The target is a YgjP-like metallopeptidase domain-containing protein from Alphaproteobacteria.

Target sequence: MSAAAEFEIVRHPTARRIRLTLDPASGRARLIVPKRAALKSAVAWAQGKAEWIAEQRARLPQPRPFAPGLVLTVADTVLTIDWQPGSRRRVEAVGETLSLSGPIETLPRRVETWLKRQALELLTEETAYYAARAGVTVARVATGDPRGRWGSCAHDGAIRYSWRLILAPGFVRRATVAHEVAHRVHMNHAPAFHALVAQLYGEDPTPARAWLREHGAALHWVGRSS

Starting nanobody binder, numbered sequentially along the chain: EVQLVESGGGLVQPGGSLRLSCAASGFFFGVKVMSWVRQAPGKGLEWVATIMGDGLIIDYVDSVKGRFTISRDNAKKSLYLQMNSLRAEDTAVYYCAKMNYAEGEIESRGQGTLVTVSS

The complexes described here are computer models, and every binding outcome is predicted from them rather than measured.

Q: What happens when binder isoleucine 57 is changed to tryptophan?

A: In the starting design, the first reference, this CDR2 residue rests against target Tyr129, Tyr130 and Arg174. Predicted affinity falls sharply, and the edit is dropped. The mutant cannot be placed reliably on the target, which may mean the indole ring is too large for the site.

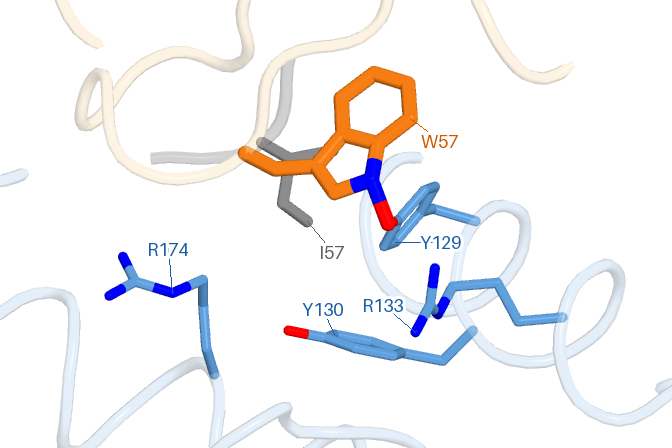
Isoleucine 57 to tryptophan, with the old side chain gray, the new one orange, and target Tyr129, Tyr130, Arg133 and Arg174 blue. Each close-up shows one of several predicted models, with close polar atoms joined by dashes; the description keeps to bonds found in a majority of the models.

Q: What about leucine 56 to serine, next door in CDR2?

A: Leu56 lies against target Arg174. Computed binding holds about steady, so the reference keeps leucine. Serine forms a hydrogen bond with the same arginine, perhaps making up for the lost nonpolar contact.

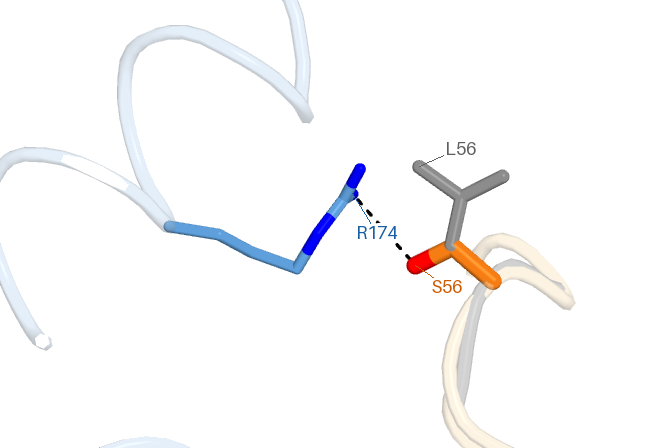
Leucine 56 to serine, beside target Arg174.

Q: How does phenylalanine 28 to methionine fare in CDR1?

A: Phe28 nestles among target Val74, Ala75, Thr77, Leu79, Ala93, Trp114 and Gln118. With methionine, computed binding goes far down, and phenylalanine stays. Modeling yields no trustworthy complex. This largely hydrophobic pocket probably needs a broad, rigid ring that a flexible chain cannot imitate.

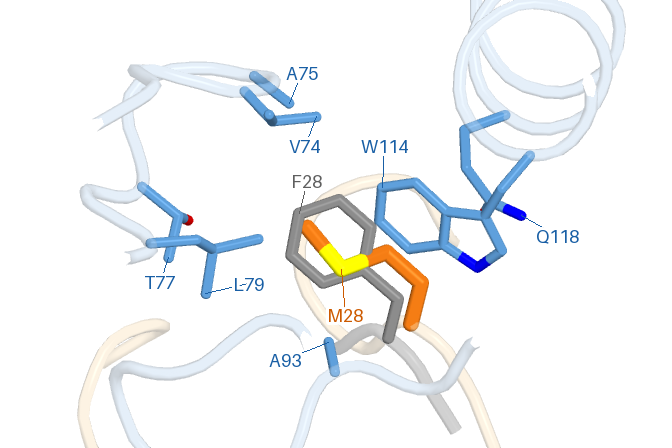
Phenylalanine 28 to methionine, among target residues including Val74, Leu79 and Trp114.

Q: What does methionine 99 to isoleucine do in CDR3?

A: Met99 only grazes target Glu125. Predicted affinity rises, and this mutant becomes the reference. Ile99 is just as marginal at the interface, so contacts do not explain the gain. A branched, less flexible side chain might steady the base of the loop.

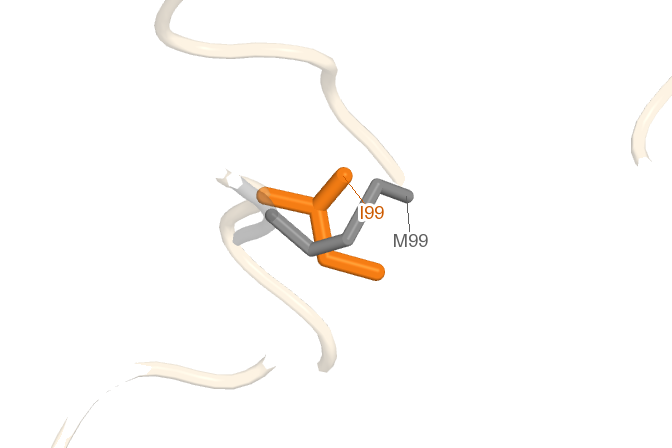
Methionine 99 to isoleucine, with no target residue near enough to draw.

Q: What if binder phenylalanine 28 goes to arginine?

A: The ring sits in the target pocket that includes Val74, Leu79, Ala93 and Trp114. There is a large fall in predicted affinity, and the reference stands. No dependable binding arrangement emerges. Arginine, like methionine, removes the aromatic ring, and burying its charge would probably add to the cost.

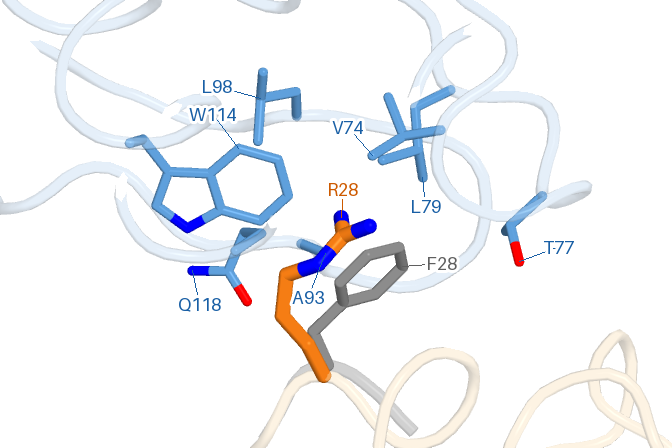
Phenylalanine 28 to arginine, overlaid on the earlier design's pose, with target Val74, Leu79, Trp114 and their neighbors.

Q: What follows from glycine 30 to histidine in CDR1?

A: Gly30 brushes target Ala75 and Thr77. Computed binding goes down, so glycine is retained. Histidine leans on Thr77 and hydrogen bonds to it, but elsewhere binder Ile57 loses contact with target Arg174. A side chain here may alter the loop's shape and shift how the nanobody sits.

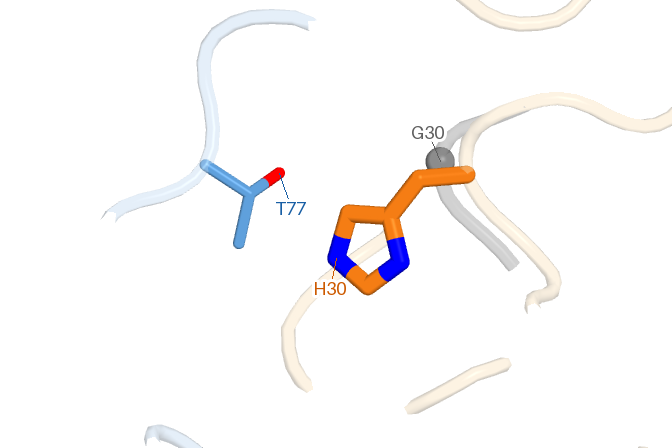
Glycine 30 to histidine, beside target Thr77.

Q: How does the binder respond to aspartate 54 to phenylalanine?

A: Asp54, in CDR2, forms salt bridges with target Arg173 and Arg174, although the target's acidic Asp76 and Glu126 are also close. Predicted affinity falls steeply, and the edit is set aside. Phenylalanine rests on Arg173 but cannot pair with its charge. Attraction to the arginines apparently outweighs any repulsion from the nearby acids.

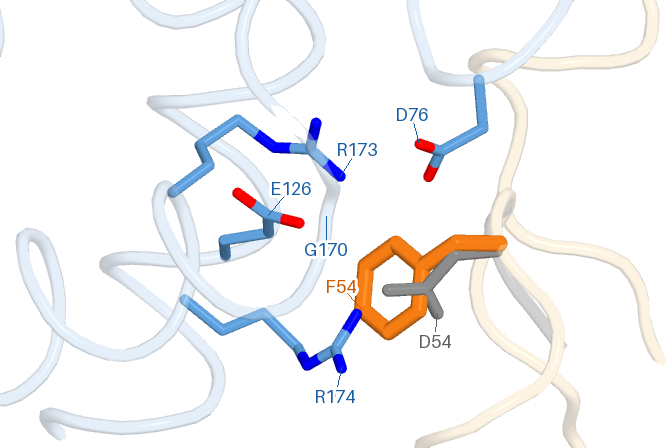
Aspartate 54 to phenylalanine, with target Asp76, Glu126, Gly170, Arg173 and Arg174.

Q: And binder leucine 56 to aspartate?

A: Leucine's partner is still target Arg174. Predicted affinity is essentially unchanged, as is the reference. Asp56 keeps that contact and adds a salt bridge to the arginine, while binder Ile57 picks up target Tyr130. The cost of stripping water from the charges may cancel the benefit of pairing them.

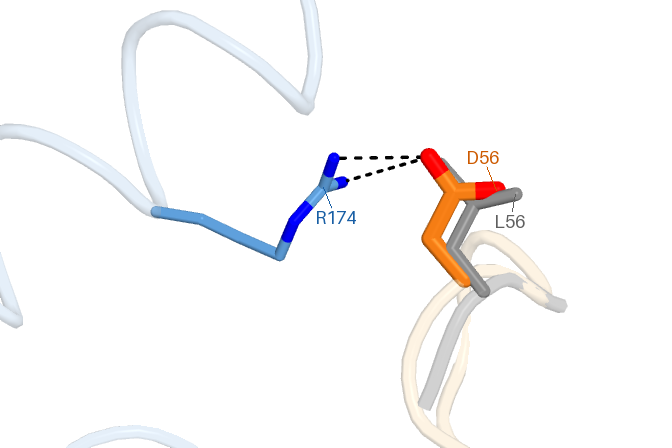
Leucine 56 to aspartate, beside target Arg174.

Q: What comes of binder isoleucine 57 to proline?

A: In the reference, Ile57 touches target Tyr129 and Arg174. Computed binding goes up, and proline joins Ile99 in the new reference. Pro57 lies against target Tyr129 and Tyr130, and binder Asp59 now touches Tyr129 and hydrogen bonds to it. The compact ring probably suits the tyrosines while restraining the backbone in a shape that brings Asp59 within reach.

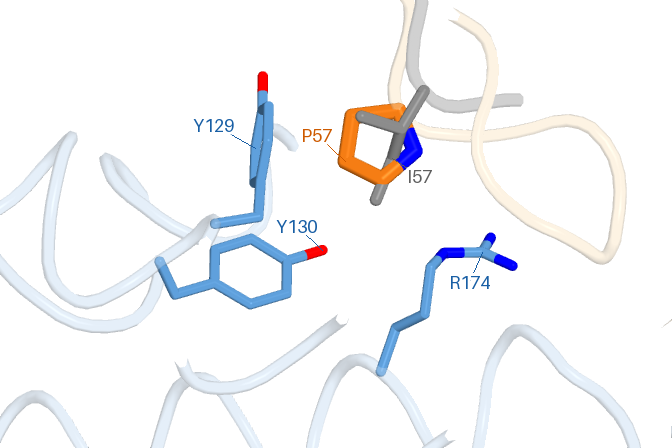
Isoleucine 57 to proline, with target Tyr129, Tyr130 and Arg174.

Q: What is the effect of binder proline 57 to aspartate?

A: Pro57 contacts target Tyr129 and Tyr130. The edit sends computed binding far down, so proline remains. Asp57 hydrogen bonds to Tyr130 and forms salt bridges with target Arg133 and Arg174, while binder Asp54 loses its bridge to target Arg173. The new polar contacts seem a poor trade for proline's rigidity and nonpolar fit against the tyrosines.

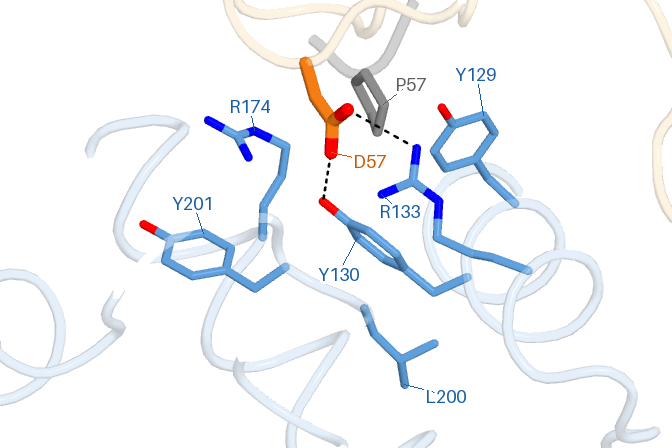
Proline 57 to aspartate, with target residues including Tyr129, Tyr130, Arg133 and Arg174.

Q: How about glycine 53 to alanine in CDR2?

A: Gly53 has no consistent contact with the target. Predicted affinity rises, and the reference now carries Ala53 along with Pro57 and Ile99. Alanine only skims target Leu122, while binder Met52 loses contact with target Glu125 and binder Asp54 loses its bridge to target Arg173. These contacts hardly explain the gain, though the methyl group may limit the loop's flexibility.

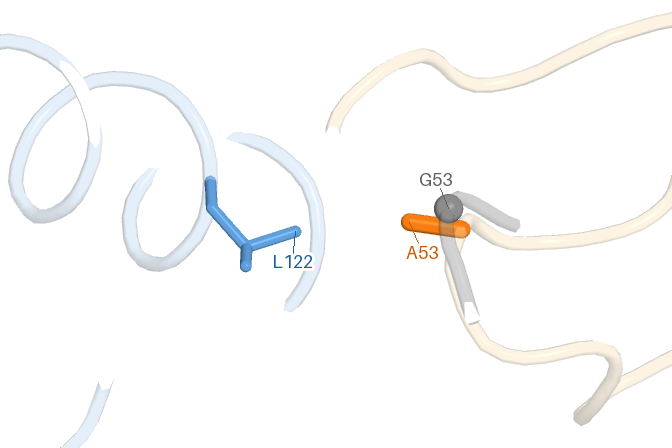
Glycine 53 to alanine, beside target Leu122.

Q: What happens with isoleucine 99 to leucine in CDR3?

A: Ile99 makes only glancing contact with target Glu125. Computed binding stays about level, and isoleucine is kept. Leucine touches Glu125 just as lightly, suggesting that either branched hydrophobic residue can fill a supporting role within the nanobody.

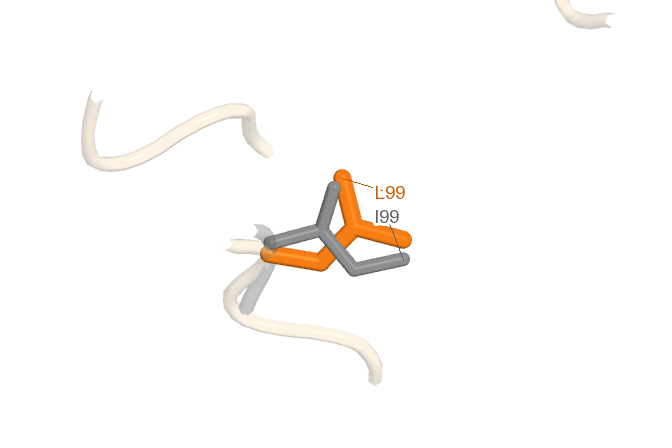
Isoleucine 99 to leucine, with no target residue close enough to show.

Q: How does binder proline 57 to phenylalanine turn out?

A: Proline sits against target Tyr129 and Tyr130. Predicted affinity falls a long way, and the mutant is discarded. Phenylalanine keeps both tyrosines and also reaches target Arg133, Arg174 and Tyr201, but other contacts rearrange, with binder Leu56 leaving Arg174. As with tryptophan, bulk may disturb the fit, and proline's backbone restraint is gone too.

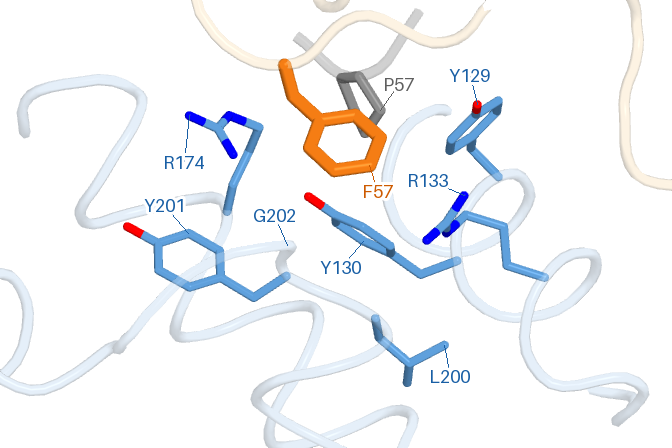
Proline 57 to phenylalanine, with target residues including Tyr129, Tyr130, Arg133, Arg174 and Tyr201.

Q: What does binder leucine 56 to arginine do?

A: Leu56 rests on target Arg174. Computed binding goes down, leaving the reference as it is. The edit brings two positive charges together, and binder Pro57 loses contact with target Tyr129, which binder Ile58 now touches. Repulsion is the likely cause, since neutral and acidic residues are both tolerated here.

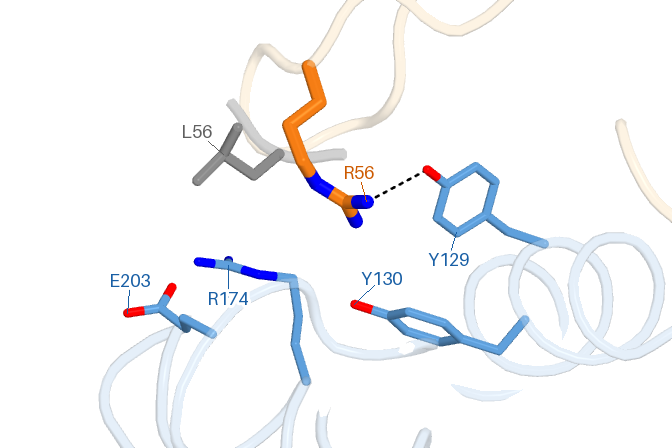
Leucine 56 to arginine, with target Tyr129, Tyr130, Arg174 and Glu203.

Q: Which design comes out best overall?

A: It combines methionine 99 to isoleucine, isoleucine 57 to proline and glycine 53 to alanine. Its predicted affinity is far above that of the start, and its interface is modeled with confidence.

Final sequence: EVQLVESGGGLVQPGGSLRLSCAASGFFFGVKVMSWVRQAPGKGLEWVATIMADGLPIDYVDSVKGRFTISRDNAKKSLYLQMNSLRAEDTAVYYCAKINYAEGEIESRGQGTLVTVSS

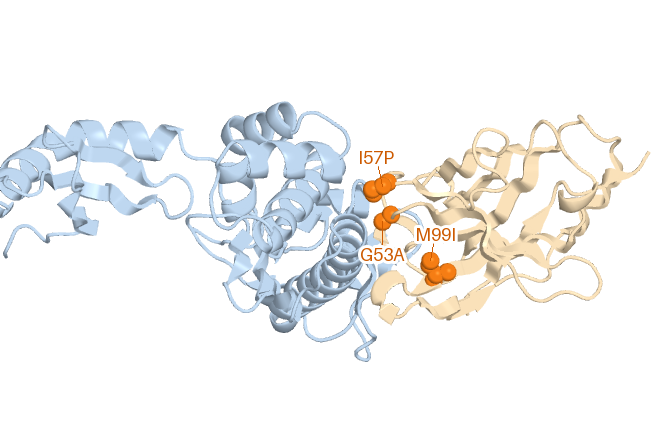
The whole final complex, with the target pale blue, the binder pale orange and side chains that differ from the start as orange spheres.

Q: What does this target want from a binder?

A: The predictions favor an interface carried by binder positions 28, 54 and 57. Aromatic Phe28 occupies the target pocket around Val74, Leu79 and Trp114, acidic Asp54 pairs with target Arg174, and compact Pro57 meets target Tyr129 and Tyr130. Other modeled contacts are untested by edits: binder Lys32 pairs with target Glu121, binder Met52 and Asp59 meet target Tyr129, and the backbone of binder Tyr101 and Ala102 hydrogen bonds to target Glu125.

At the fringe of the interface, the models prefer alanine to glycine at binder position 53 and a branched hydrophobic residue at 99, while 56 accepts leucine, serine or aspartate. They disfavor methionine or arginine at 28, histidine at 30, phenylalanine at 54, a positive charge at 56, and large aromatics or aspartate at 57, even where such edits add contacts.